# Fitting a minibinder to a DUF6948 domain

The surface in question belongs to a DUF6948 domain-containing protein from Pseudomonadota. It is built from strands, loops and short helical stretches, and mixes aromatic side chains with arginines, lysine and exposed backbone. A 63-residue minibinder covers it with two helices and the long loop between them.

Target sequence: MDANQLAQVIVALTGAQNAQPGVAGSMIGKYAIIRSRNEGINAGEIAAADETGVVLKNARRIWYHRPADKSESWYEGVANHGLSDDSKVSGAVSQKAIIEGYSVTICTDVARQSIEAAVAHAQS

Starting binder sequence: QTQEEEDEAYLEEYGAEERAAIAAGLVAPPIQVGAPKLSPEEWLEIDLRNFRRDQEFYRRQGY

Structure prediction before any mutation:
């Protein structure tokens, strides 16, 4: 292997390592609760994520939930168990981009099913 | 009238309960992306503001 071939192998390995997802990228495909400064609390499937923002599929904003188990925080309760019957949730938006700092809480499958099945809050 | 009172009561209850959970160590550090990193208390204040905004939006849609 000459030096040029070795350099190409090093670039390929470095490129593969540089292409490895960061923490945000490793969560693509997962259903999560996203908190952000200006977009509220949104649940959806992570379609894209990096240090600049996150894109959610079928995003729903949540602004009311009453956990049955007070031994968990609000977010852990939603992520583990889903929504109470009286929760208030927006209609689903097919894609939503949040372009700011955010936090991620990954949901269980039970929580995803609960959140996706919730009836959208409608005004009377 | 009644909805506005319920909305404010919820914010007070949620704020008090989440502060207690934070103080009891029940709030796990979230995965945060982007700077600056915020404390659980800072996130709570942001969430309360955003919840109030959503409450007001939905009340106003009933013309």
């Amino acid at each position: 292997m000459d030096a040029n071939q070795l350099a190409q192998v090093i670039v390929a390995l470095t490129g593969a390592q540089n292409a490895q997802p960061g923490v945000a990228g490793s969560m693509i495909g997962k259903y999560a609760i996203i908190r952000s400064r200006n977009e509220g609390i949104n649940a959806g499937e992570i379609a894209a994520a990096d240090e600049t923002g996150v894109v959610l599929k079928n995003a729903r904003r949540i602004w009311y939930h009453r956990p049955a188990d007070k031994s968990e925080s609000w977010y852990e309760g939603v992520a583990n168990h889903g929504l109470s019957d009286d929760s208030k949730v927006s209609g689903a938006v097919s894609q939503k981009a949040i372009i700011e700092g955010y936090s991620v809480t990954i949901c269980t499958d039970v929580a995803r099913q609960s959140i996706e099945a919730a009836v959208a809050h409608a005004q009377s | 009238q009644t909805q506005e009172e319920e909305d404010e009561a919820y914010l007070e209850e949620y704020g008090a309960e989440e502060r207690a959970a934070i103080a009891a160590g029940l709030v796990a550090p979230p995965i945060q992306v982007g700077a600056p990193k915020l404390s659980p208390e800072e996130w709570l204040e942001i969430d309360l503001r955003n919840f109030r905004r959503d409450q007001e939006f939905y009340r106003r849609q009933g013309y």

The structures and all effects on binding come from computation, so they are plausible estimates and not measurements. Each design is made from, and compared with, the best one so far, called the working design. All substitutions are in the binder.

## 1. Glu13 to Lys and Val33 to Asp

This variant is predicted to bind far less strongly than the working design, here the starting sequence. It has no reliable modelled position on the target, so only the old contacts offer clues. Glu13 forms a salt bridge with target Arg66, which lysine would repel. Val33, in the loop, lies against target Ala24, Glu51 and Tyr102, where aspartate would bring like charges together. Either could be responsible.

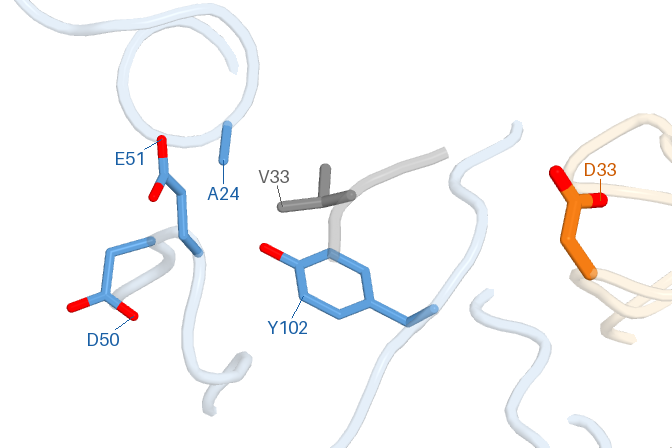
Val33 to Asp, overlaid on the earlier pose near target Ala24, Glu51 and Tyr102, with the old side chain gray, the new one orange and target residues blue. These views use one predicted model apiece and draw its polar contacts as dashes; the text goes by what most predictions agree on, which may be fewer bonds.

## 2. Glu13 to Ala and Glu17 to Gln

Owing to these substitutions, the predicted complex weakens greatly, and its arrangement is again uncertain. The two first-helix glutamates form salt bridges with target Arg66 and Lys70, respectively. Neutralizing both may leave this basic loop with too little to hold it.

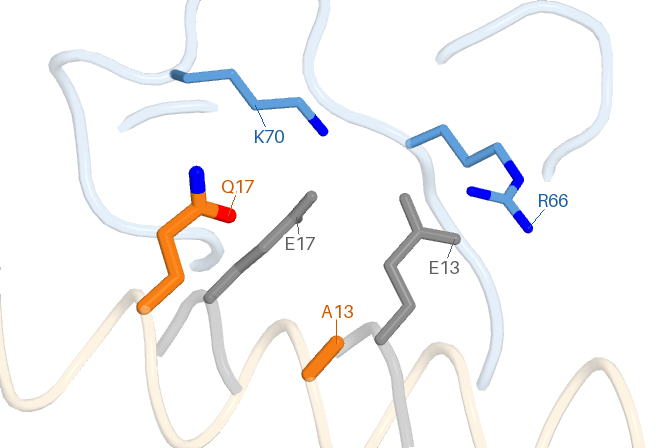
Glu13 to Ala and Glu17 to Gln, overlaid on the earlier pose near target Arg66 and Lys70.

## 3. Arg49 to Met and Arg53 to Glu

With this pair, the binder is expected to hold the target about as tightly. The second-helix arginines hydrogen-bond to the backbone of target Arg37 and Asn38, and neither replacement keeps a lasting contact. Relief of the repulsion between Arg49 and target Arg37 may compensate, as may new contacts from the first helix. The working design is unchanged.

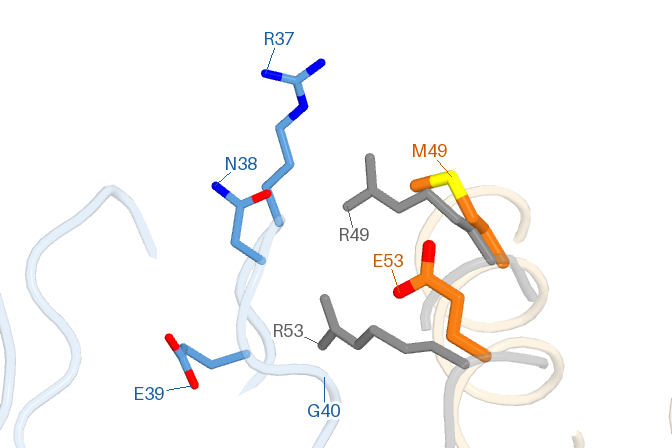
Arg49 to Met and Arg53 to Glu beside target Arg37 and Asn38.

## 4. Glu18 to Asp and Val33 to Thr

This design, compared with the working design, is predicted to roughly preserve affinity. Asp18, in the first helix, keeps glutamate's hydrogen bond to the backbone of target Trp74. Thr33, branched like valine, loses touch with target Ala24 but retains the backbone pairing with Tyr102 and adds a hydrogen bond there. Both substitutions seem tolerated, but neither is adopted.

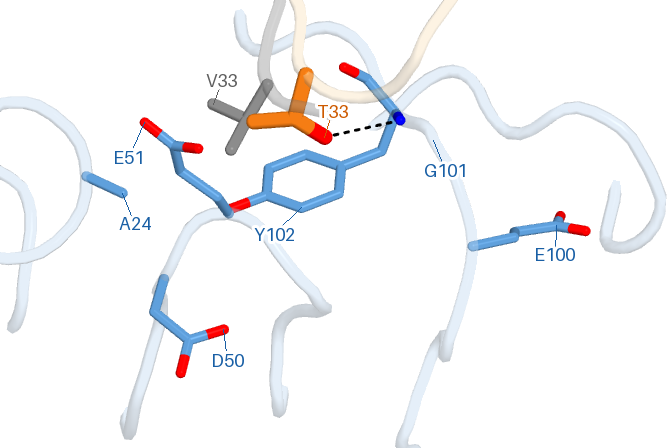
Val33 to Thr among target Ala24, Glu51 and Tyr102.

## 5. Trp43 to Gln and Arg53 to Glu

The predicted binding outcome is a wash, and the working design stays. Trp43, in the second helix, spans target Arg35, Ser36, Tyr102 and Ser103, whereas glutamine reaches only Arg35. Glu53 again gives up the bond to target Asn38. The contacts do not explain why losing so broad a footprint costs so little.

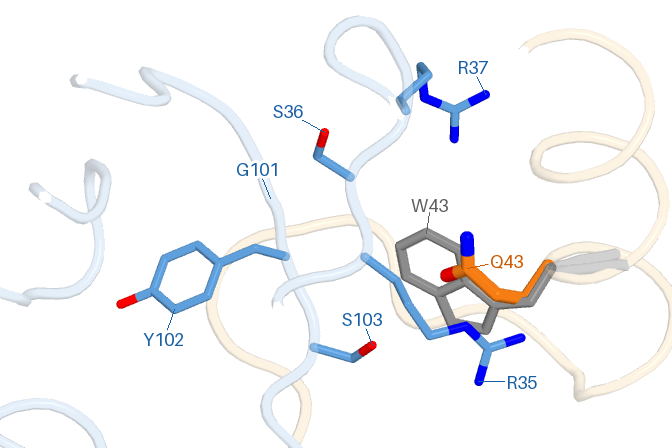
Trp43 to Gln near target Arg35, Ser36, Tyr102 and Ser103.

## 6. Glu18 to Lys and Tyr58 to Trp

For this variant, the computed affinity declines steeply, and no dependable complex emerges. Lysine reverses the charge beside target Ser73 and Trp74, and cannot accept a hydrogen bond as glutamate does. Tryptophan adds bulk where Tyr58, in the second helix, meets target Trp63 and His121. Their effects cannot be separated.

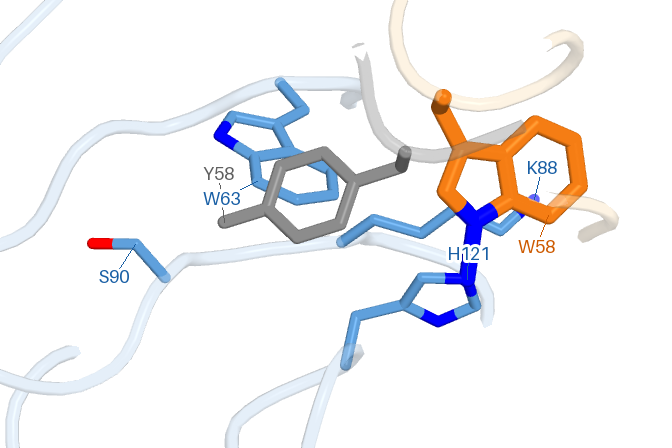
Tyr58 to Trp near target Trp63 and His121.

## 7. Leu38 to Tyr and Gln55 to Leu

This variant is predicted to bind more strongly than the working design. Loop position 38 only grazes target Arg37, before and after. In the second helix, however, Leu55 settles against target Trp63, which glutamine merely brushes. A nonpolar side chain covering an aromatic ring is the likelier source of the gain, though it is not tested alone. Both substitutions enter the working design.

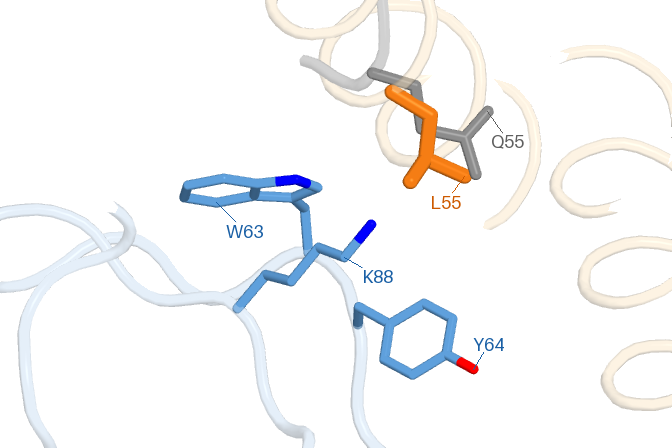
Gln55 to Leu beside target Trp63, Tyr64 and Lys88.

## 8. Tyr10 to Val and Glu17 to Gly

Owing to this pair, the modelled complex weakens severely. Tyr10, in the first helix, rests against target Tyr64 and Arg66 and hydrogen-bonds to the His65 backbone. Valine keeps only the Tyr64 contact. Glycine abandons the salt bridge to target Lys70 and may also loosen the helix, so both substitutions plausibly contribute.

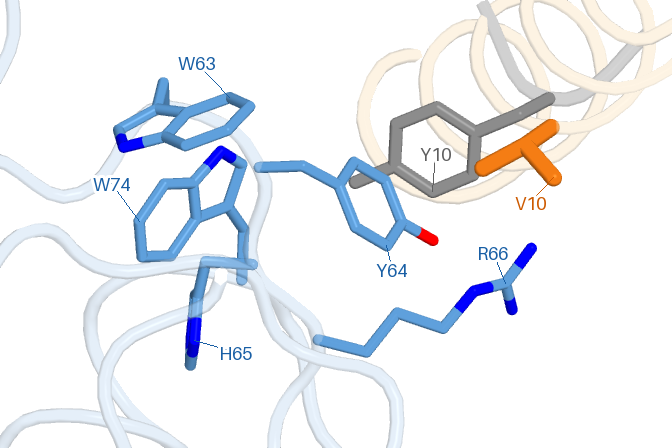
Tyr10 to Val near target Tyr64, His65, Arg66 and Trp74.

## 9. Ala28 to Leu and Tyr38 to Trp

With these loop substitutions, the binder appears in the prediction to bind much less tightly. Leu28 keeps alanine's backbone hydrogen bond to target Glu76 and adds side-chain contact, while Trp38 leans more fully on target Arg37. These contacts do not account for the loss, but they show that touching more of the target need not help.

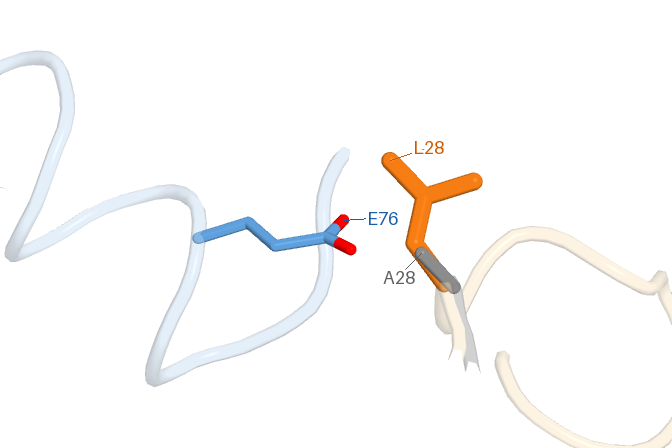
Ala28 to Leu beside target Glu76.

## 10. Tyr10 to Phe and Gly34 to Gln

This design is predicted to reduce affinity relative to the working design. Without its hydroxyl, residue 10 loses the bond to target His65, and it also parts from Arg66. In the loop, Gly34 offers only a backbone bond to target Glu51, whereas glutamine bonds to the backbone of Glu51, Thr52, Glu100 and Gly101. Yet binder Val33 loses its backbone pairing with target Tyr102, so the new bonds may come at the expense of the loop's fit.

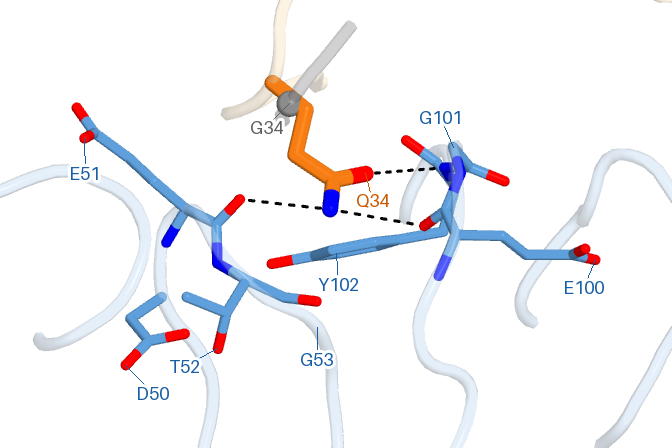
Gly34 to Gln among target Glu51, Thr52, Glu100, Gly101 and Tyr102.

## 11. Glu17 to His and Ala21 to Leu

The predicted binding outcome, measured against the working design, is a gain. His17 gives up the salt bridge to target Lys70 but still lies along that residue, and it hydrogen-bonds to the Glu72 backbone. Further along the first helix, Ala21 meets only target Ser73, while leucine covers Ser71, Glu72 and Ser73. Together they appear to fit this loop well enough to make the charge pair dispensable. Both are carried forward.

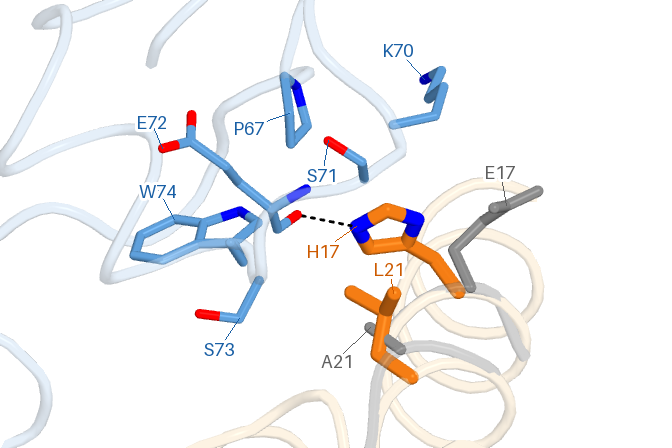
Glu17 to His and Ala21 to Leu against target Lys70, Ser71, Glu72 and Ser73.

## 12. Glu18 to Lys and Tyr38 to Ile

For this variant, the predicted affinity falls sharply. Lys18 loses glutamate's contacts with target Ser73 and Trp74, including the hydrogen bond, and sits near the like charge of target Arg35. Ile38, like tyrosine, hardly reaches target Arg37. As design 6 also contains Lys18, the charge reversal is the main suspect.

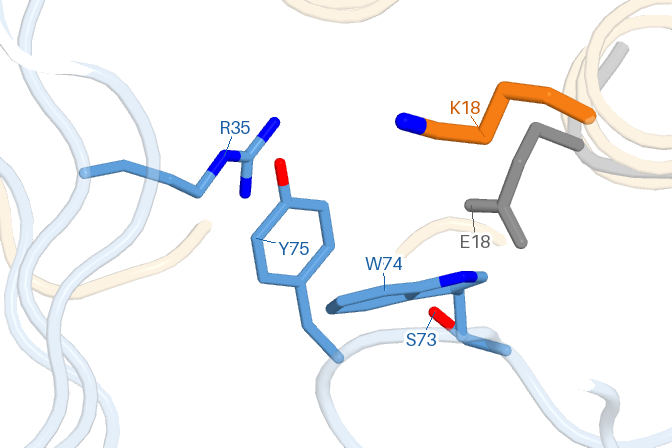
Glu18 to Lys near target Arg35, Ser73 and Trp74.

## 13. Glu18 to Asp and Tyr58 to Asn

This variant is expected to bind about as strongly as the working design, which it does not replace. Aspartate again preserves the bond to target Trp74, suggesting that charge matters more than length at position 18. Asn58 lets go of target Ala122 but still meets Trp63 and His121, so a ring seems unnecessary there.

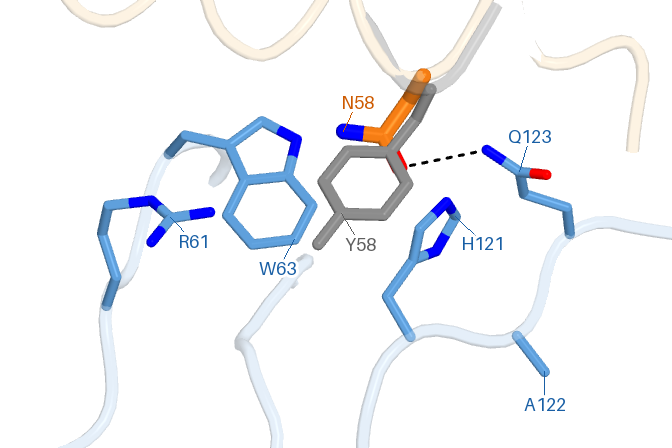
Tyr58 to Asn near target Trp63, His121 and Ala122.

## 14. Asp54 to Asn and Tyr63 to Phe

Owing to these substitutions, the computed complex becomes far weaker. Asn54, in the second helix, stays against target Trp63 but loses aspartate's salt bridge to Arg61. At the binder's C terminus, Tyr63 rests on target His121 and Ala122, whereas phenylalanine finds no persistent partner. Modest chemical changes thus undo separate attachments.

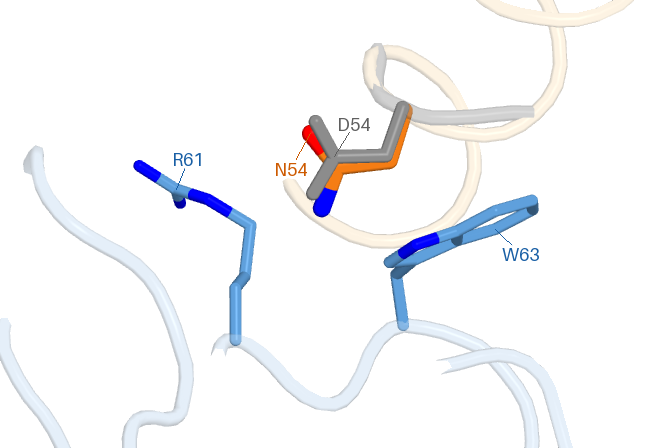
Asp54 to Asn beside target Arg61 and Trp63.

## 15. Ile46 to Thr and Tyr63 to Phe

With this pair, the binder is predicted to bind less tightly. Thr46, in the second helix, still touches target Arg37, though with less nonpolar surface than isoleucine. Phe63 keeps target Ala122 but loses His121. The decline is milder than in design 14, which shares Phe63, hinting that the Asp54 salt bridge accounts for part of that larger loss.

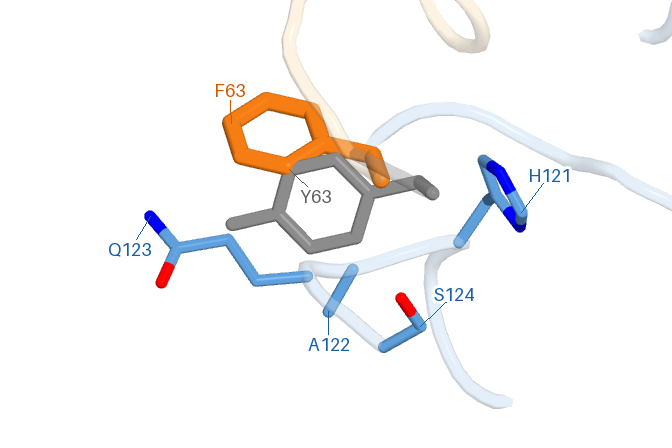
Tyr63 to Phe near target His121 and Ala122.

## 16. Ala35 to Leu and Leu55 to Gln

This design, compared with the working design, is predicted to reduce affinity greatly. Loop position 35 only skims target Gly101 with either side chain. Gln55 still contacts target Trp63, but with a polar group, and binder Asp47 and Tyr58 lose contact with target Ile41 and Ala122, respectively. The result fits a preference for leucine at 55, although added bulk at 35 could also disturb the loop.

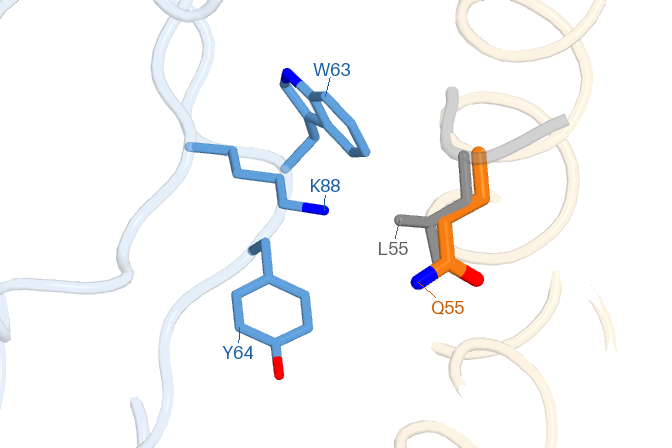
Leu55 to Gln beside target Trp63, Tyr64 and Lys88.

## What the target asks of a binder

The best design overall is design 11, which differs from the start by Glu17 to His, Ala21 to Leu, Leu38 to Tyr and Gln55 to Leu. Its interface is modelled with confidence, and it is predicted to bind far better than the starting sequence.

Final binder sequence: QTQEEEDEAYLEEYGAHERALIAAGLVAPPIQVGAPKYSPEEWLEIDLRNFRRDLEFYRRQGY

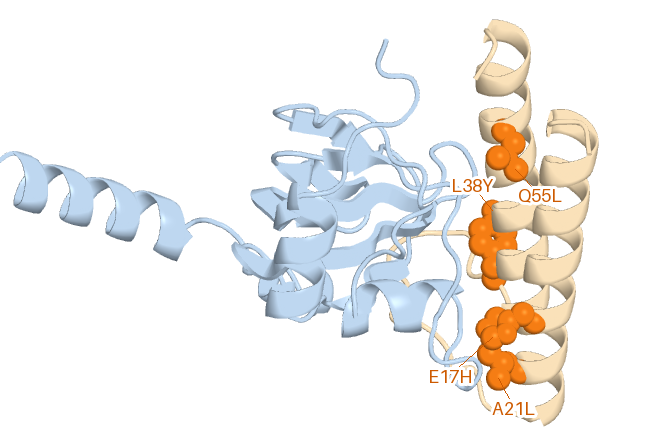
The final complex, with the target pale blue, the binder pale orange and side chains that differ from the start as orange spheres.

Because substitutions come in pairs, preferences at single positions remain inferences. On the first helix, the predictions favor tyrosine at 10, with its hydroxyl bonded to target His65, and acids at 13 and 18, facing target Arg66 and the Trp74 backbone. His17 and Leu21 together suit the target loop from Lys70 to Ser73.

In the binder's loop, they favor keeping the backbone pairing of Ile31 and Val33 with target Val104 and Tyr102, with valine or threonine at 33 and small residues at 28, 34 and 35.

On the second helix, they favor aspartate at 54 against target Arg61, leucine at 55 over target Trp63 and, more tentatively, isoleucine at 46, with tyrosine at the C terminus. Asp47, Asn50 and Phe51 also sit in the interface but are untested. Positions 43, 49, 53 and 58 accept some replacements.

The predictions argue against placing lysine near the target's arginines, removing the acids paired with Arg61 and Arg66, or enlarging loop residues simply to add contact.